# Tuning a minibinder against a STAS domain

The target is a STAS domain-containing protein from Sphingomonadaceae, and the sequence shown may be just one domain of it. The binding site is mostly helical, with nonpolar patches among charged and polar side chains. The binder is a 92-residue minibinder.

Target sequence: MMRKIVLPARCDRAAAEALLPEFQAALGAGPLSVDASETRQIGQAMLQLLLSARRTGDGATITPSPALLDAARLTGLENALFEGNTV

Starting binder: SEEEIKEIIEERLEDLKEILKEVEREKSPKIRKLAERIVKIVEKAVKSINPEEALRLVETALNLMSDFVESFDEEFLESVLKPLIEIRPKNN

Every structure and every change in binding described here is computed, not measured. Each variant is built on the best design so far and compared with it. Substitutions always belong to the binder, and target residues are labelled as such.

## L84F

L84, in the binder's fourth helix, rests on target L20, F23, Q24, L27, L49 and S52. Does the binder attach better after L84F?

Result: No, it is predicted to attach about as before, and leucine stays. The ring keeps target L27, L49 and S52 and reaches T56 but leaves the others, apparently an even trade.

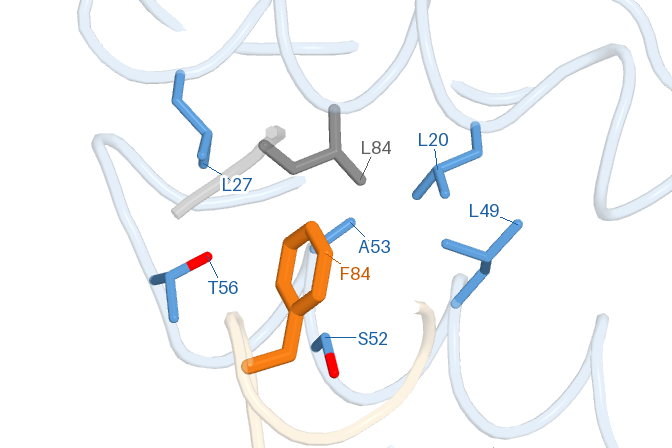
L84F near target L27, L49, S52 and T56, with the old binder overlaid on the new pose, the old side chain gray, the new one orange and target residues blue. The close-ups each come from a single predicted structure, whose polar contacts are dashed; the description keeps to bonds found in a majority of the models.

## L57N

L57, in the third helix, lies against target D70 and L74. Could L57N weaken the interaction?

Result: Yes, the prediction is weaker binding. No reliable pose emerges, but a polar amide probably makes a poor cover for target L74.

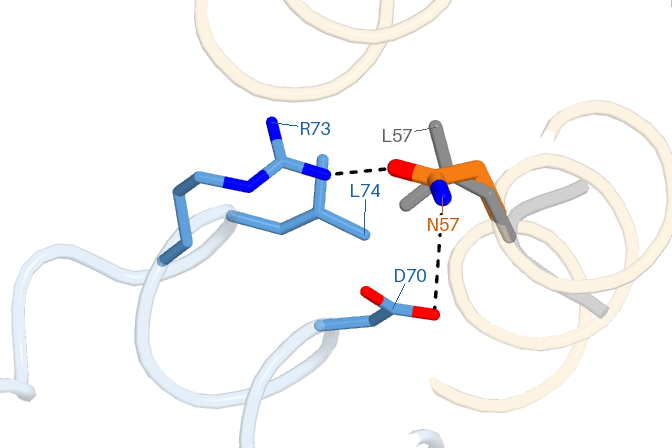
L57N with target D70, R73 and L74.

## R37G

R37, in the second helix, hydrogen-bonds to the backbone of target R73 and L74. Is the effect of R37G on affinity positive, negative or null?

Result: Negative, as modelled. Glycine makes no lasting contact with the target, and it may also loosen the binder's helix.

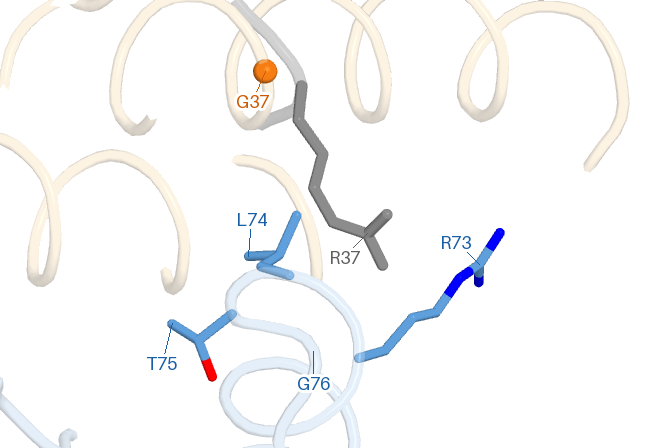
R37G with target R73, L74 and T75.

## L64Y

L64, in the third helix, nestles among target G43, Q44, A71 and L74. Would L64Y make the complex more or less stable?

Result: Much less stable, by prediction. The pose is uncertain, though the large, polar-tipped ring plausibly does not fit this pocket.

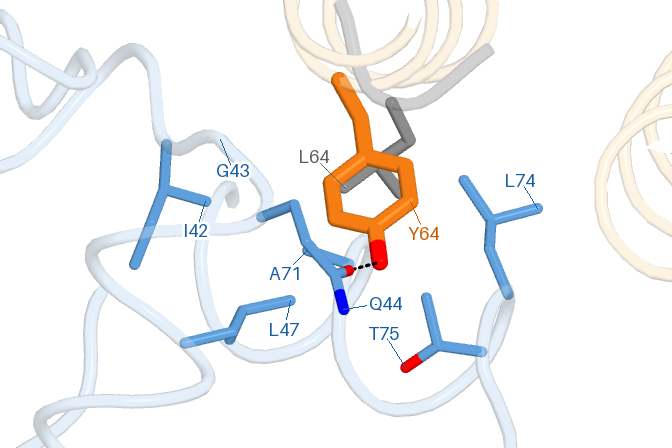
L64Y with target G43, Q44, A71 and L74.

## L57V + F72V

L57 covers target D70 and L74, while the binder's loop residue F72 has no steady partner. Does L57V + F72V improve attachment?

Result: No, the binder is expected to attach less well. Valine may be too short at 57, but without a trustworthy pose or separate tests, the cause stays open.

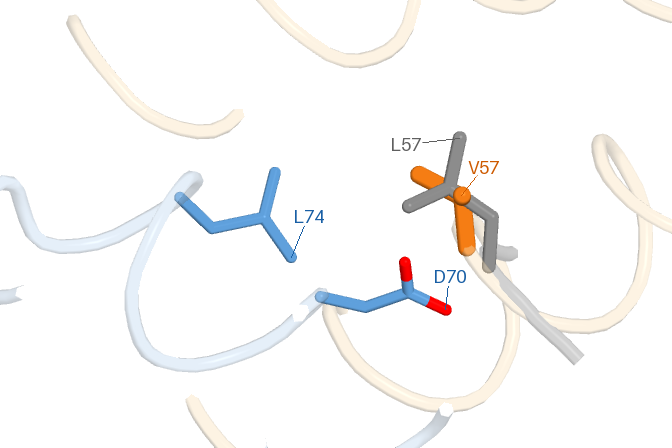
L57V with target D70 and L74.

## L64N

L64N puts an amide where leucine meets target G43, Q44, A71 and L74. Could it weaken the interaction?

Result: Yes, and the predicted loss is large. The model settles on no dependable pose. Asparagine is close to leucine in size, which suggests that the pocket needs nonpolar character as well as fit.

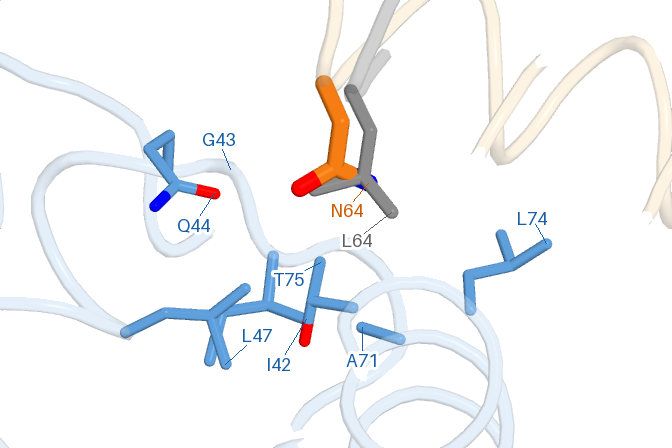
L64N with target G43, Q44, A71 and L74.

## S71G + F76Y

Loop residue S71 makes a backbone hydrogen bond to target R13, and F76, in the fourth helix, leans on target R13 and E17. What does S71G + F76Y do to affinity?

Result: The computed effect is positive, and both substitutions are carried forward. G71 only grazes target R13, while Y76 stays against it and hydrogen-bonds to target E17. The hydroxyl may supply the gain, or glycine may relax the loop.

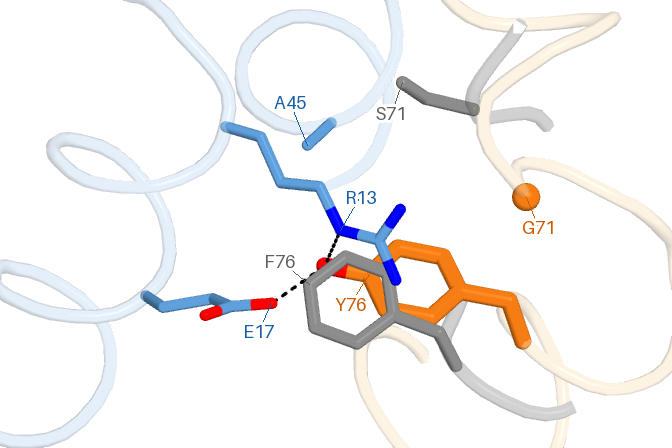
S71G + F76Y with target R13 and E17.

## A45E + F72V

The binder's A45, in the second helix, has no steady contact, and F72 now touches target Q44 and Q48. Would the complex be more or less stable with A45E + F72V?

Result: More stable, as predicted, and both are kept. E45 forms a salt bridge with target R73, and V72 brushes target R13, Q44 and A45. The charge pairing looks favorable, but neither substitution is tested alone.

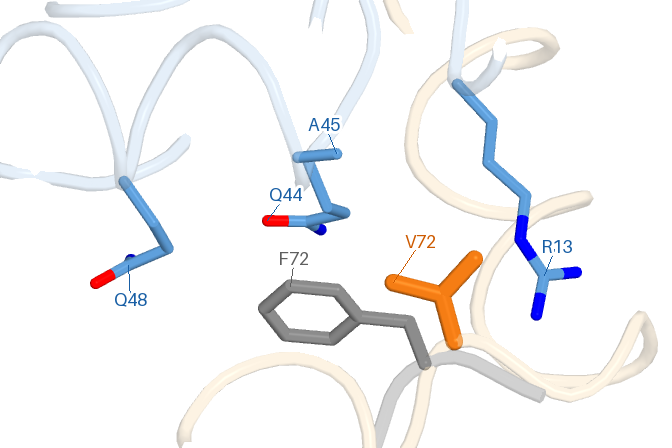
F72V with target R13, Q44, A45 and Q48.

## V80F

V80, in the fourth helix, scarcely reaches target L20. Does the binder attach better after V80F?

Result: Yes, it is predicted to attach better, and V80F joins the best design so far. The ring spreads over target A16, E17, L20, A45 and L49, probably filling a largely nonpolar hollow that valine leaves empty.

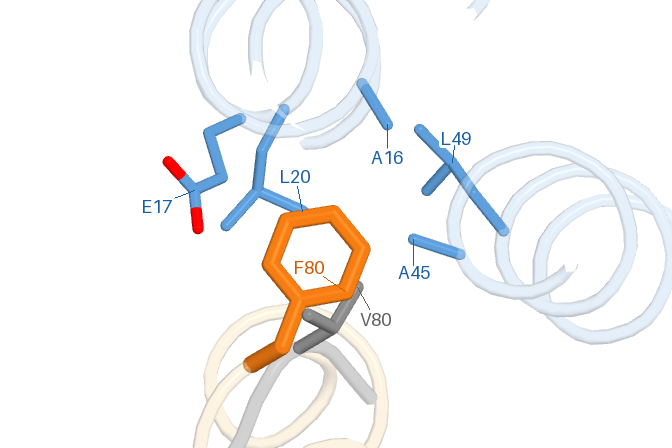
V80F with target A16, E17, L20, A45 and L49.

## E70W + F80Y

Loop residue E70 makes a backbone hydrogen bond to target R13, and F80 occupies the hollow by target L20 and L49. Could E70W + F80Y weaken the interaction?

Result: Yes, the model expects weakening. W70 finds no stable partner. Y80 hydrogen-bonds to the backbone of target E17 but leaves target L20, A45 and L49. Its hydroxyl may resist burial, although either substitution could be responsible.

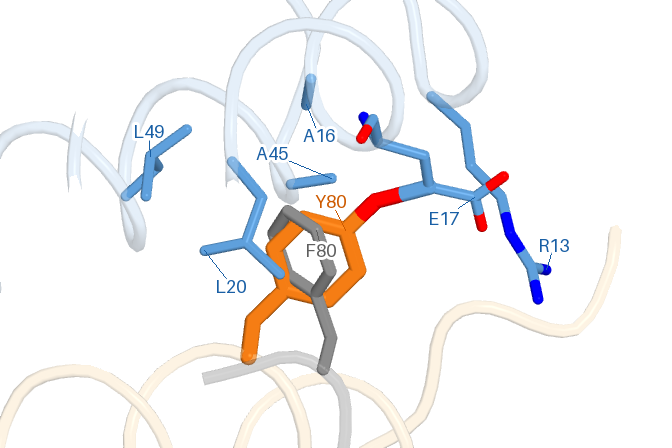
F80Y with target A16, E17, L20 and L49.

## F68W

F68, in the third helix, sits against target Q44. Is the effect of F68W on affinity positive, negative or null?

Result: Null, by prediction, so phenylalanine remains. Tryptophan meets the same glutamine, and its extra area seems to add little.

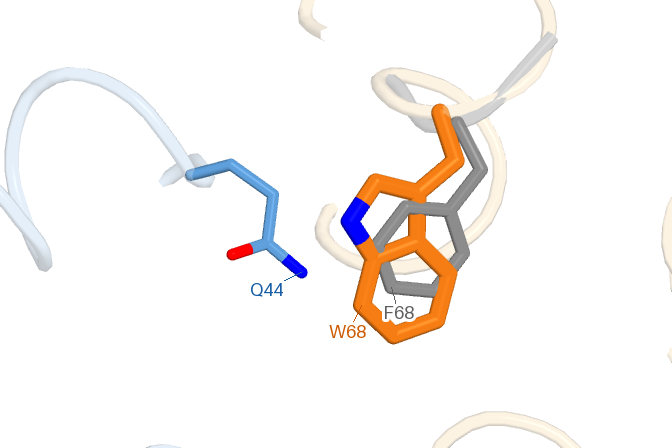
F68W with target Q44.

## L34E + L64S

L34, in the second helix, touches target T75. L64 fills its pocket and makes a backbone hydrogen bond to target Q44. How would L34E + L64S affect the stability of the complex?

Result: The modelled complex is far less stable. E34 only skims target L74 and T75. S64 hydrogen-bonds to target Q44 but abandons G43, A71 and L74. The emptied pocket is a likely cause, in line with L64N, though L34E may contribute.

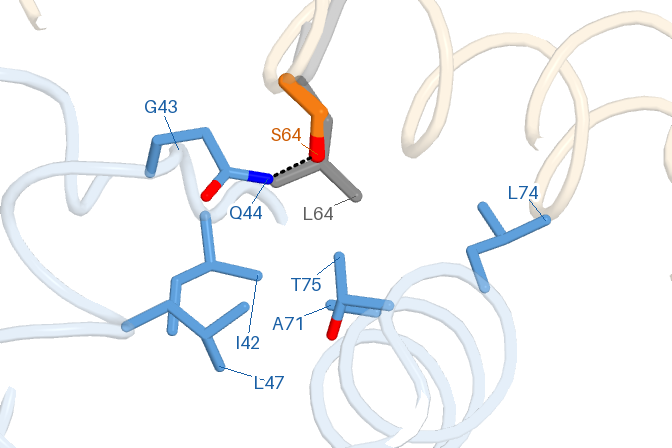
L64S with target G43, Q44, A71 and L74.

## E45Y + I87T

E45 pairs with target R73, and I87, in the fourth helix, contacts target Q24, L27 and T56. Does E45Y + I87T improve attachment?

Result: No, predicted attachment is about as before, and the pair is not adopted. Y45 hardly meets target R73, and T87 hardly meets target Q24. Either the lost contacts are dispensable or small shifts elsewhere compensate.

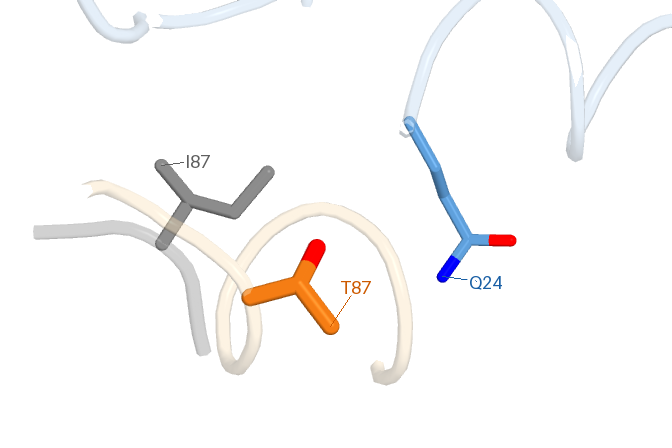
I87T with target Q24, the old binder overlaid on the new pose.

## L57D

L57D places a negative charge where leucine covers target D70 and L74. Could it weaken the interaction?

Result: Yes, weaker binding is predicted. D57 gains a salt bridge with target R73 but sits near the like charge of target D70 and leaves L74. Repulsion and lost packing probably outweigh the bridge.

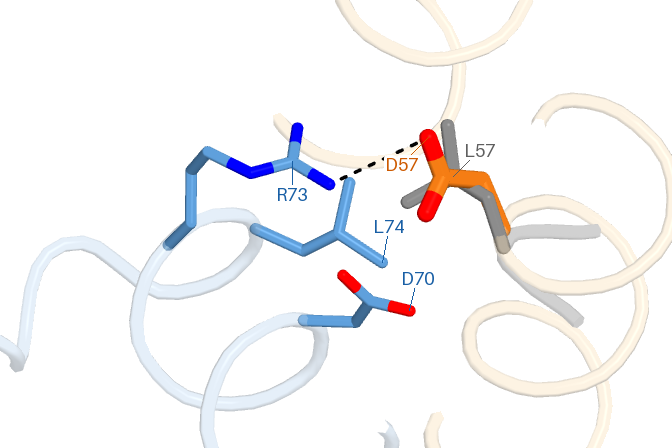
L57D with target D70, R73 and L74.

## E45L + L57F

E45 forms its salt bridge with target R73, and L57 lies on target D70 and L74. Which way does E45L + L57F move affinity?

Result: The computed effect is negative. L45 rests on target R73 without pairing charges, and F57 touches target D70, R73 and L74. The contacts do not clearly explain the loss. Since the bridge also disappears in E45Y + I87T at no evident cost, an awkward ring at 57 is plausible.

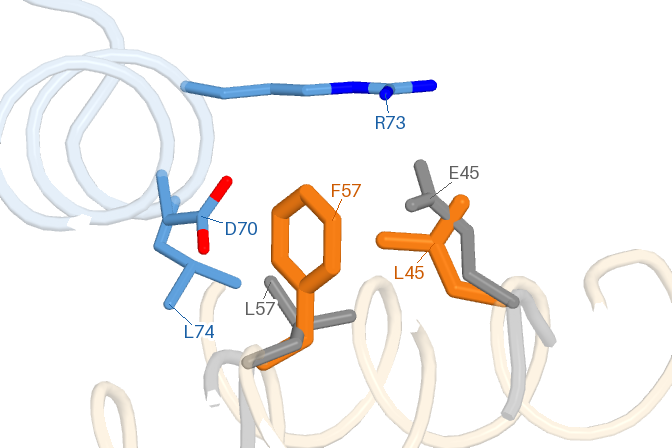
E45L + L57F with target D70, R73 and L74.

## F68L

F68L shrinks the side chain lying against target Q44. Would the complex become more or less stable?

Result: About equally stable, as modelled, and the design stays unchanged. Leucine makes only faint contact with target Q44. Together with F68W, this suggests a tolerant position.

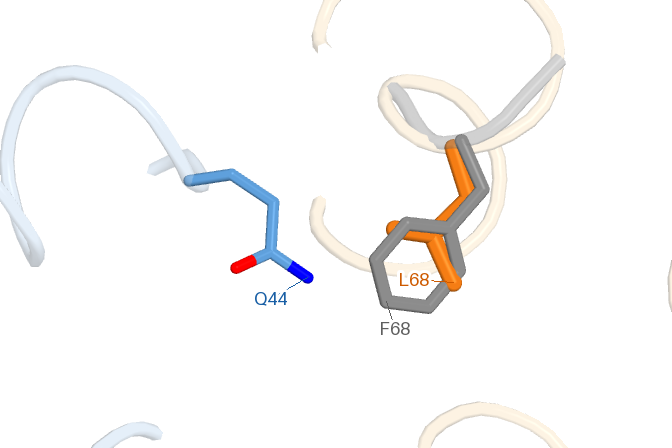
F68L with target Q44.

## E70D + L84D

E70 binds target R13 through a backbone hydrogen bond, and L84 contacts target L20, F23, Q24, L27 and L49. Does the binder attach better after E70D + L84D?

Result: No, it is expected to attach less well. Neither aspartate holds on to the target. A charge facing the greasy patch at 84 is a likely cost, though the change at 70 cannot be ruled out.

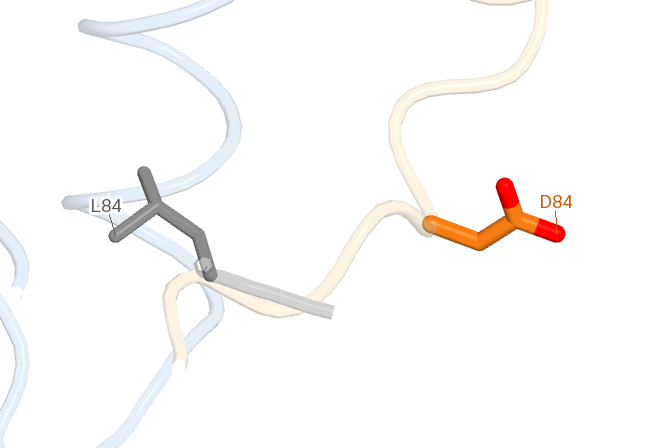
L84D, the old binder overlaid on the new pose, with no target residue near enough to draw.

## L64I

L64I moves the branch point of the side chain that sits among target G43, Q44, A71 and L74. Could it weaken the interaction?

Result: Unlikely; it is predicted to strengthen it, and the substitution is kept. I64 retains target G43 and A71 and trades Q44 and L74 for L47 and T75. The binder's D67 gains a hydrogen bond to the backbone of target A45. Isoleucine seems to keep leucine's size and nonpolar character while fitting the pocket better.

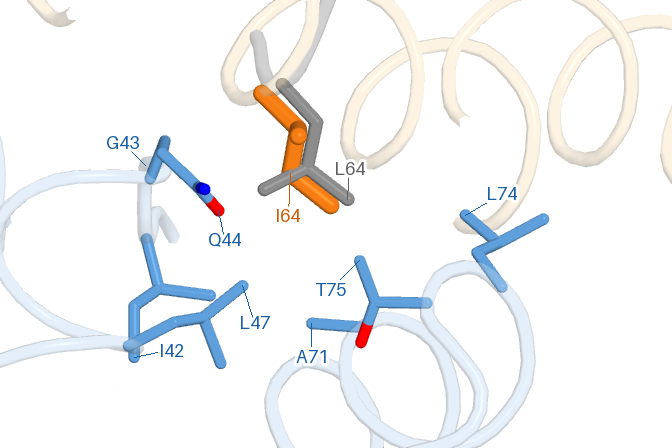
L64I with target G43, L47, A71 and T75.

## What this target wants from a binder

The best design overall carries A45E + L64I + S71G + F72V + F76Y + V80F. It is predicted to bind far better than the start, with a confidently modelled interface.

Final binder: SEEEIKEIIEERLEDLKEILKEVEREKSPKIRKLAERIVKIVEKEVKSINPEEALRLVETALNIMSDFVEGVDEEYLESFLKPLIEIRPKNN

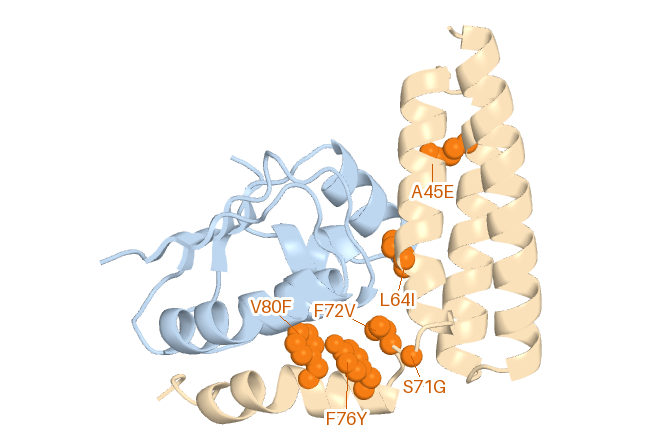
The final complex, with the target pale blue, the binder pale orange and the side chains that differ from the start as orange spheres.

The predictions favor well-fitted nonpolar side chains at the heart of the interface. Binder position 64 is the most sensitive, preferring isoleucine in the pocket by target G43, L47, A71 and T75. Position 57 does best with leucine over target L74. Position 80 favors phenylalanine against target L20 and L49, and position 84 accepts leucine or phenylalanine near target L27.

Around this core, the predictions favor keeping R37 for its hydrogen bonds to the target backbone. Y76 facing target E17, E45 facing target R73, G71 and V72 all belong to predicted gains, but each arrives with a partner and has no proven effect of its own. Position 68 tolerates both larger and smaller nonpolar side chains.

The predictions argue against polar or bulky residues at 64, polar or acidic ones at 57, and glycine at 37. With less certainty, they also disfavor valine or phenylalanine at 57, tyrosine at 80 and aspartate at 84. In these models, a new hydrogen bond or salt bridge does not appear to repay the loss of core packing.